Designing an antibody Fv against Congerin-1

How can a binder cover exposed hydrophobic side chains when charged groups lie right beside them? This site on Congerin-1, a conger eel galectin, mixes aromatic and aliphatic residues with carboxylates across several strands and loops. Burying the former is generally useful, while taking water away from the latter is costly unless they find a partner.

Target sequence: SGGLQVKNFDFTVGKFLTVGGFINNSPQRFSVNVGESMNSLSLHLDHRFNYGADQNTIVMNSTLKGDNGWETEQRSTNFTLSAGQYFEITLSYDINKFYIDILDGPNLEFPNRYSKEFLPFLSLAGDARLTLVKE

Starting Fv: VH: QVQLQQPGAELVKPGASVKLSCKASGYTSFRNFDHWVKQRPGRGLEWIGRIYEEVGEVKYNEKFKSKATLTVDKPSSTAYMQLSSLTSEDSAVYYCARYGKIIRIAQKYWGQGTTVTVSS VL: QAVVTQESALTTSPGETVTLTCRSSTGAVGGYHQVNWVQEKPDHLFTGLIGGTDNRNPGVPARFSGSLIGNKAALTITGAQTEDEAIYFCALRIGAFLVFGGGTKLTVL

Modelled complex:
Amino acid sequence: SGGLQVKNFDFTVGKFLTVGGFINNSPQRFSVNVGESMNSLSLHLDHRFNYGADQNTIVMNSTLKGDNGWETEQRSTNFTLSAGQYFEITLSYDINKFYIDILDGPNLEFPNRYSKEFLPFLSLAGDARLTLVKE
Amino acid sequence: QVQLQQPGAELVKPGASVKLSCKASGYTSFRNFDHWVKQRPGRGLEWIGRIYEEVGEVKYNEKFKSKATLTVDKPSSTAYMQLSSLTSEDSAVYYCARYGKIIRIAQKYWGQGTTVTVSS
Amino acid sequence: QAVVTQESALTTSPGETVTLTCRSSTGAVGGYHQVNWVQEKPDHLFTGLIGGTDNRNPGVPARFSGSLIGNKAALTITGAQTEDEAIYFCALRIGAFLVFGGGTKLTVL
């Protein structure tokens, strides 16, 4: 991965977390992840520009056991991110759902499958650079 | 309660420029867009563009890209639109509208509009 | 470019339920369009009613509701009142761009 990781982040139910930055010039994918740790992600939000069989697709999932525990994916083809551009994503959640607000893009929902109320881990992986992390 | 204050009228000469203001009064909320909209009688509403306050990023309707310039002064909570090279086609009411990025909690406010008259 | 179409005029009576619609030339109106409804009263008085298809602005009366019906967005006024006489615009968000409909003149009584 080689992306940014933030630990001890205070992301509780009812708070907003905004991440922003710049997408690389020839991106395959990048993901924004929140959870309890690298191996326990309540939201894996993956933007696939050209990755495997996927083109311009948002893929969302969760895991309690890292790569050995991915649950059922949810997908959106309403893809508005572009190479080299500024991106900004705001996350919030309640006991039932995550709310994902993409600047100039879709508003998405994803189930809070593990019913976590405190998510101290944030990471960005892949073909983008963070320049903004703000509560 | 947030209110968007715009001057009521501007009388300008052809070929000149005008800078329209839109001052938000009240507490500025989370992650706002300032949109600008043109209304002429019988012609409905035309979106001119929007500026995203957080980083100053601007998006324009291509029709207005060479006509309008959007800026924001964050300390005064004031958005601006400069219209250049004015002609009679620019005579219209111009509205600012503040839209929050996070739709489910965001409020949508409109100013009362500034009537721009380009004198012949 | 998308063309957004609304009824040009509708007439209702106090107490009646009326539904205004908003459609797109490019296909079905969906949640991702984050449909906005705006009320214009005389002397250019604009009030934002609904955003994100169904999210009512604070202070907007509960009789106003937004929804998707079929391939269109809808603004429903349940129990119309005389002060609801106005022009109603819908707008679709496509990327950063707002595309306005032509407006519906609602006459009450």

All structures here are computed, and each outcome reflects a prediction about the interface rather than a measured affinity. Numbering runs sequentially along each chain, without an antibody scheme.

In the starting model, heavy-chain Phe30 and Ile102 rest against target Phe16 and Thr90, and heavy-chain Phe33 covers target Leu103. Heavy-chain Arg50, Glu54 and Arg104 form salt bridges with target Asp104, Lys134 and Asp101, respectively. Each candidate is made from and compared with the baseline, the best design so far, and its edits are kept only if it improves on that design.

With heavy-chain I103L and light-chain G31T + Q34K, predicted affinity falls sharply. In the baseline, heavy-chain Ile103 and light-chain Gln34 only graze the target around Asn107, and light-chain Gly31 has no stable contact. The candidate cannot be placed reliably on the target, and these sparse contacts do not explain so large a loss.

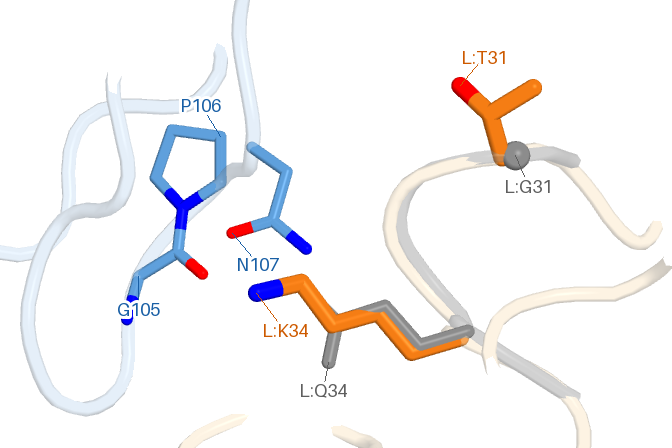
Light-chain Q34K + G31T are laid onto the earlier pose near target Gly105, Pro106 and Asn107, with old side chains gray, new ones orange and target residues blue. These views use one predicted model apiece and draw its polar contacts as dashes; only those that persist from model to model count as bonds in the text.

Heavy-chain F30G is computed to be unfavorable. The CDR-H1 ring lies against target Phe16 and Thr90, and without it no dependable binding mode emerges. Glycine removes that nonpolar cover and frees the backbone, either of which could account for the result.

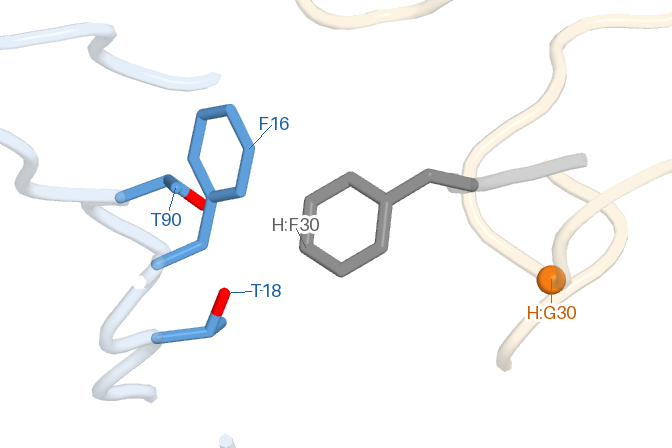
Heavy-chain F30G is laid onto the earlier pose beside target Phe16, Thr18 and Thr90.

The predicted effect of heavy-chain I102V is strongly negative. This CDR-H3 isoleucine fits against target Phe16, Thr90 and Asp101. Valine keeps the branching and is just one carbon smaller, yet the modelled complex becomes uncertain, suggesting that the full reach of isoleucine matters.

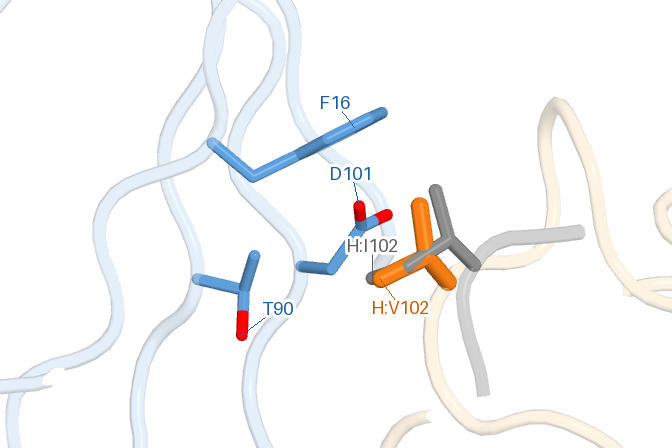
Heavy-chain I102V is shown with target Phe16, Thr90 and Asp101.

The candidate carrying heavy-chain R104F and light-chain Q34E + G95V is predicted to bind better and becomes the baseline. Heavy-chain Arg104 gives up a hydrogen bond to target Ser92 and its bridge to Asp101, while phenylalanine keeps contact with target Tyr99 and adds Asn107 and Glu109. Both light-chain positions touch the target only lightly.

The binder also shifts. Heavy-chain Arg31 now pairs with target Glu88 and Asp101, and heavy-chain Lys101 trades hydrogen bonds to target Thr90 and the Asp101 backbone for a salt bridge with Asp101. That carboxylate thus finds new partners, which may be why an uncharged ring is acceptable nearby, although no single edit can take the credit.

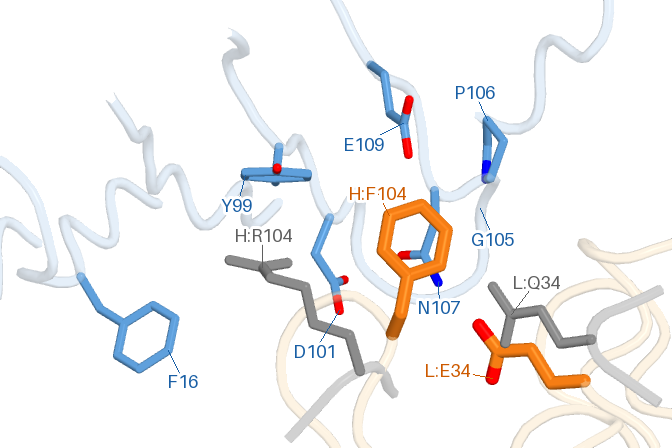
Heavy-chain R104F and light-chain Q34E are shown with target Tyr99, Asp101, Asn107 and Glu109.

Heavy-chain I103R + F104S with light-chain V95K is computed to be very unfavorable. In the shifted baseline, heavy-chain Ile103 sits on target Phe16, Thr90 and Tyr99, and heavy-chain Phe104 also meets that tyrosine. Light-chain Val95 is peripheral. The candidate has no reliable placement, plausibly because a charge and a small hydroxyl suit this aromatic patch poorly.

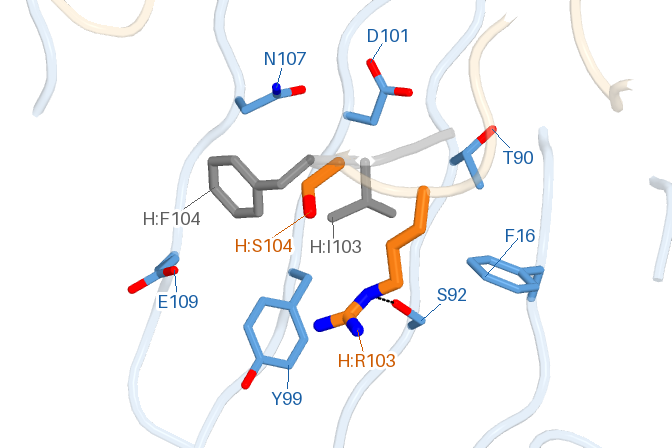
Heavy-chain I103R + F104S are shown with target Phe16, Thr90, Tyr99 and Asn107.

Predicted affinity drops steeply with heavy-chain F33S + I102L and light-chain R93K. The original heavy-chain residues cover target Leu103 and Phe16, respectively, while light-chain Arg93 hydrogen-bonds to the target backbone at Asp104 and Gly105. Serine removes bulk, leucine moves a branch, and lysine lacks arginine's planar array of donors. With no trustworthy model of the new complex, any of these may contribute.

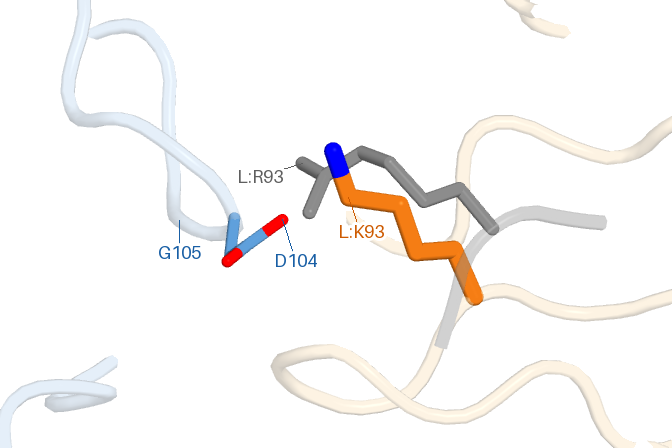
Light-chain R93K is shown beside target Asp104 and Gly105.

Combining heavy-chain F104R with light-chain Y32D + E34Q gives a candidate predicted to bind far worse. The restored arginine only brushes target Tyr99 and Asn107, without regaining its salt bridge. Light-chain Asp32 still meets target Asn78, but light-chain Gln34 makes no lasting contact. Hydrogen bonds from heavy-chain Lys101 and light-chain Arg93 also disappear. Restoring a residue need not restore its interactions once its surroundings have changed.

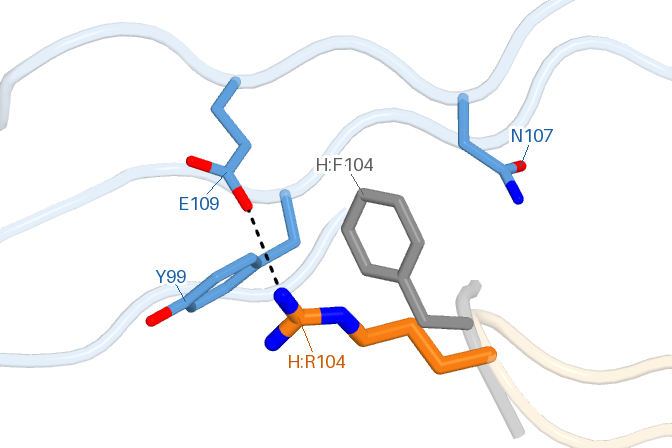
Heavy-chain F104R is shown with target Tyr99, Asn107 and Glu109.

For heavy-chain Y52L + V55F with light-chain Y32W, the predicted effect is negative. In CDR-H2, leucine keeps contact with target Tyr86 but cannot replace tyrosine's hydrogen bond to target Glu88. Heavy-chain Phe55 extends to target Leu132, while light-chain Trp32 draws away from target Asn78. The missing hydrogen bond is one plausible cause.

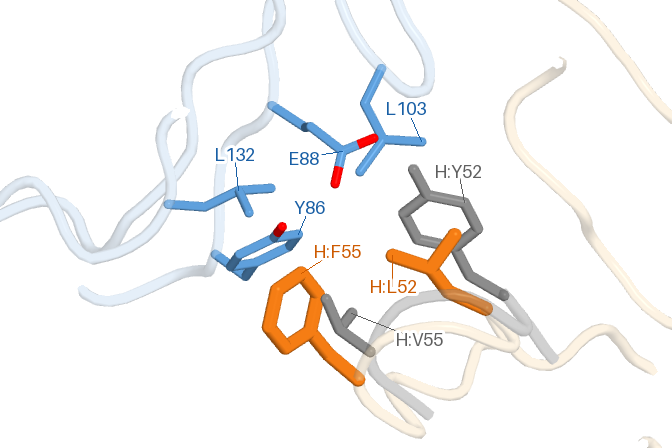
Heavy-chain Y52L + V55F are shown with target Tyr86, Glu88, Leu103 and Leu132.

With heavy-chain Y52H alone, predicted affinity rises, and the edit joins the baseline. Histidine retains the hydrogen bond to target Glu88 while shedding tyrosine's packing against Tyr86 and Glu88. Elsewhere, heavy-chain Glu57 no longer sits close to the like charge of target Asp104, and heavy-chain Phe104 leaves target Glu109. Read alongside the leucine candidate, this suggests that a compact hydrogen-bonding group serves this position better than bulk.

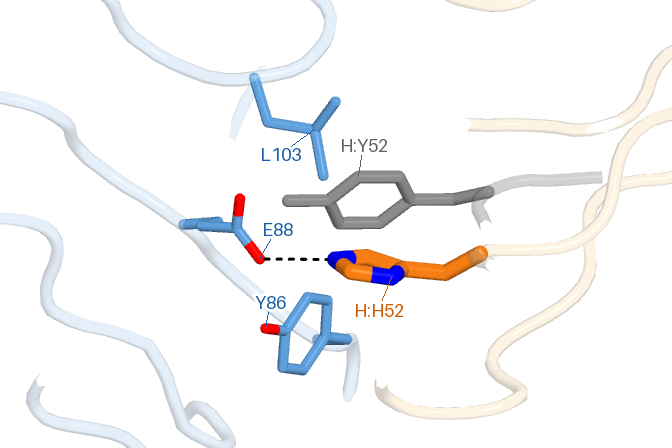
Heavy-chain Y52H is shown with target Tyr86, Glu88 and Leu103.

Heavy-chain V55I with light-chain E34K + V95G is computed to be strongly unfavorable. The isoleucine adds contact with target Phe22, and the glycine loses valine's contact with target Thr80. Light-chain Lys34 bridges to target Asp101 and hydrogen-bonds to Asn107 and the Gly105 backbone, but heavy-chain Lys101 loses its hold on the same aspartate and asparagine. The lysines may be competing, so that attractive new contacts displace existing ones.

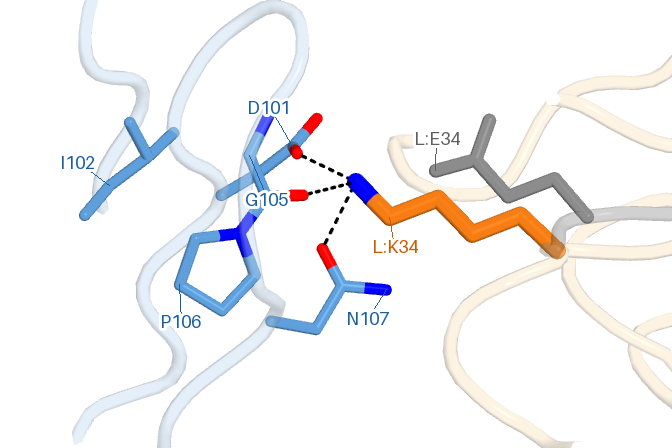
Light-chain E34K is shown with target Asp101, Gly105, Pro106 and Asn107.

Predicted affinity falls with heavy-chain K101R + F104R + Q107M. Heavy-chain Arg101 only skims target Phe16, abandoning lysine's links to Asp101 and Asn107. Heavy-chain Arg104 loses the ring's packing on target Tyr99, and neighboring Ile103 lifts off target Thr90 and Tyr99. The methionine, like the glutamine before it, has no stable contact. Extra positive charge appears to be no substitute for a well-seated CDR-H3.

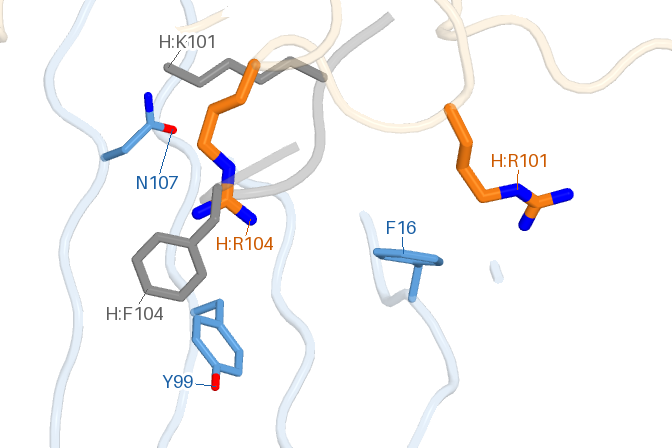
Heavy-chain K101R + F104R are shown near target Phe16, Tyr99 and Asn107, with the old binder laid onto the new pose.

On its own, heavy-chain F33S has a large negative predicted effect. Serine removes the ring covering target Leu103, and the Fv no longer finds a convincing position. This isolates an edit seen earlier in combination and points to that hydrophobic contact as an anchor.

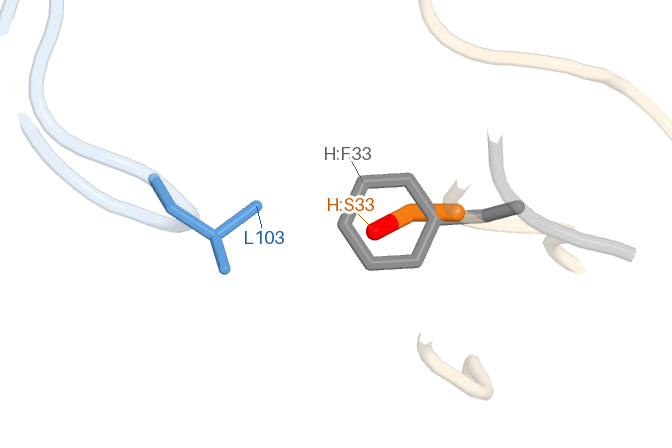
Heavy-chain F33S is shown beside target Leu103.

The heavy-chain H52Y + E57L + K101S candidate is predicted to bind much worse. Tyrosine still hydrogen-bonds to target Glu88, but leucine meets target Tyr86 more loosely than glutamate does, and serine loses lysine's links to target Asp101 and Asn107. The lost salt bridge is a likely contributor, though the candidate also undoes the histidine edit.

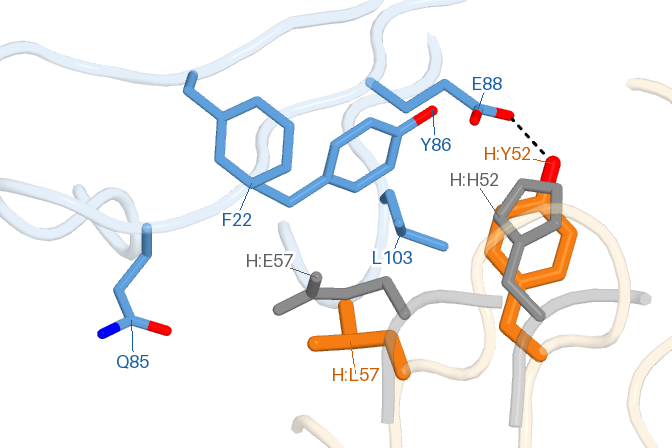
Heavy-chain H52Y + E57L are shown with target Gln85, Tyr86, Glu88 and Leu103.

With heavy-chain F33S + V55I and light-chain A96R, predicted affinity falls a long way. Serine scarcely reaches target Leu103, isoleucine stays on target Tyr86, and arginine replaces alanine's close fit against target Asp104 with glancing contacts. Salt bridges from heavy-chain Arg31 to target Glu88 and heavy-chain Lys101 to target Asp101 vanish too. Because F33S is damaging alone, little can be inferred about its companions.

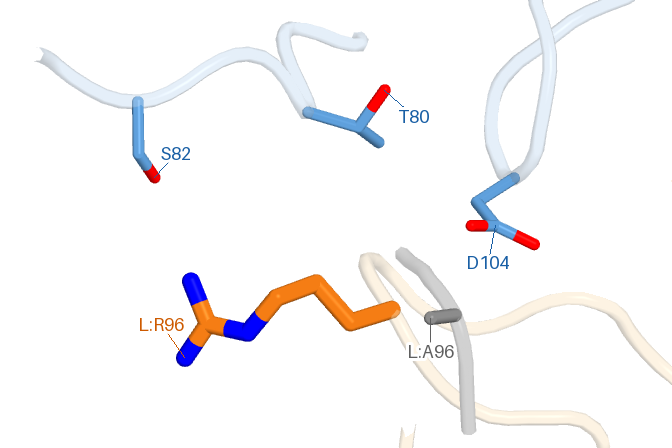
Light-chain A96R is shown near target Thr80, Ser82 and Asp104, with the old binder laid onto the new pose.

Heavy-chain K101R + F104R with light-chain V95G is computed to be unfavorable. Here heavy-chain Arg101 bridges to both target Glu88 and Asp101. However, the binder shifts, heavy-chain Ile103 loses its packing on target Phe16 and Thr90, heavy-chain Arg104 only grazes target Tyr99, and the light-chain glycine leaves target Thr80. The salt bridges apparently do not repay the lost nonpolar contact.

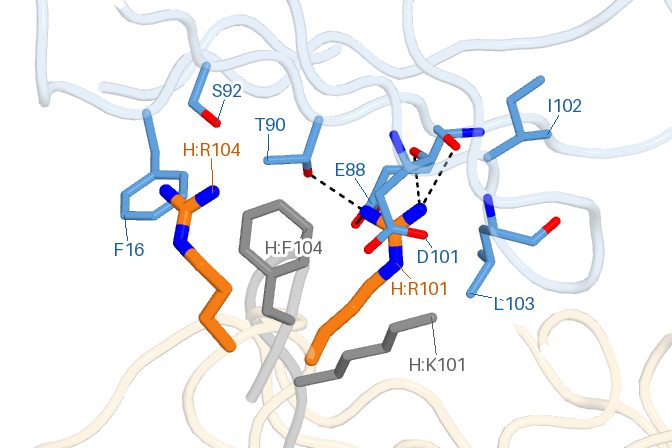
Heavy-chain K101R + F104R are shown with target Phe16, Glu88, Ser92, Asp101 and Leu103.

The predicted effect of heavy-chain K108S with light-chain Y32S + V95G is positive, and these edits are kept. Light-chain Tyr32 has no stable contact in the baseline, whereas serine at this CDR-L1 position hydrogen-bonds to target Asn78 and fits against Pro106. Heavy-chain position 108 stays off the interface, and light-chain Gly95 gives up target Thr80. Hydrogen bonds from heavy-chain Lys59 to target Gln85 and light-chain Arg93 to target Asp104 are lost, and heavy-chain Glu57 again approaches that aspartate. The light-chain serine's contacts could explain the gain, but its contribution is not isolated.

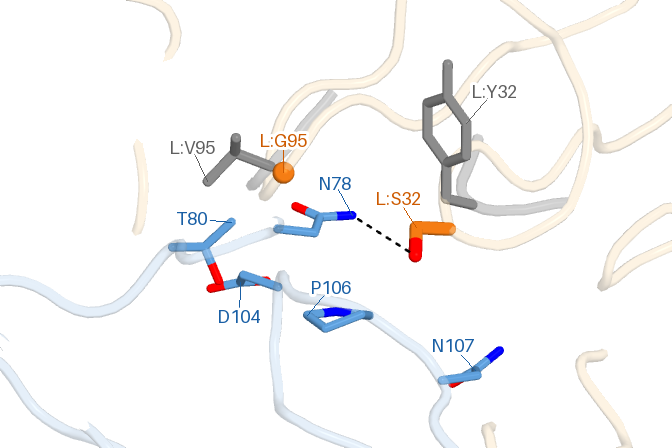
Light-chain Y32S + V95G are shown with target Asn78, Thr80, Asp104 and Pro106.

This last candidate is the best overall, with a confidently modelled interface and a predicted affinity far above that of the start. It carries heavy-chain Y52H + R104F + K108S and light-chain Y32S + Q34E, with light-chain position 95 back at glycine.

Final Fv: VH: QVQLQQPGAELVKPGASVKLSCKASGYTSFRNFDHWVKQRPGRGLEWIGRIHEEVGEVKYNEKFKSKATLTVDKPSSTAYMQLSSLTSEDSAVYYCARYGKIIFIAQSYWGQGTTVTVSS VL: QAVVTQESALTTSPGETVTLTCRSSTGAVGGSHEVNWVQEKPDHLFTGLIGGTDNRNPGVPARFSGSLIGNKAALTITGAQTEDEAIYFCALRIGAFLVFGGGTKLTVL

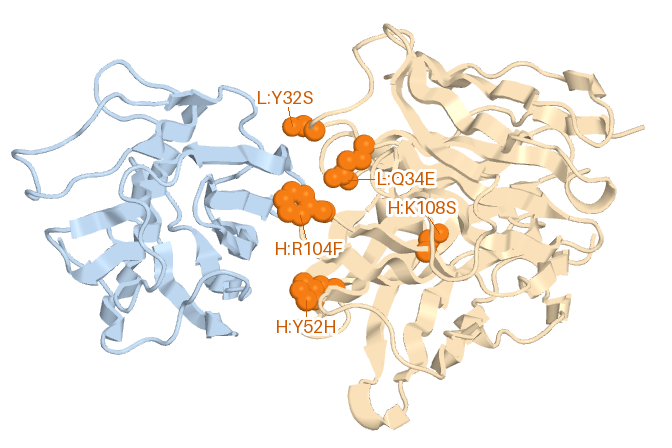
The whole final complex is shown with the target pale blue, the binder pale orange and side chains that differ from the start as orange spheres.

For this target, the predictions favor closely fitted hydrophobic side chains on the heavy chain: Phe33 over target Leu103, Ile102 against target Phe16, Ile103 across target Phe16, Thr90 and Tyr99, and Phe104 on target Tyr99. Single edits support Phe33 and Ile102 most directly, and also support heavy-chain Phe30 in the starting pose.

Around that core, they favor well-placed polar partners. Heavy-chain Arg31 and Lys101 meet target Asp101, heavy-chain Arg31 and the compact His52 meet target Glu88, and heavy-chain Arg50 and Glu54 pair with target Asp104 and Lys134. Light-chain Ser32, Glu34 and Arg93 supply hydrogen bonds to target Asn78, Asn107 and the Gly105 backbone, respectively.

They disfavor shrinking the hydrophobic anchors and, on the weaker evidence of combined edits, introducing arginine at heavy-chain positions 101, 103 or 104 or lysine at light-chain position 34. Although the site carries several carboxylates, added positive charge is expected to be a poor trade when it displaces packing or an established salt bridge.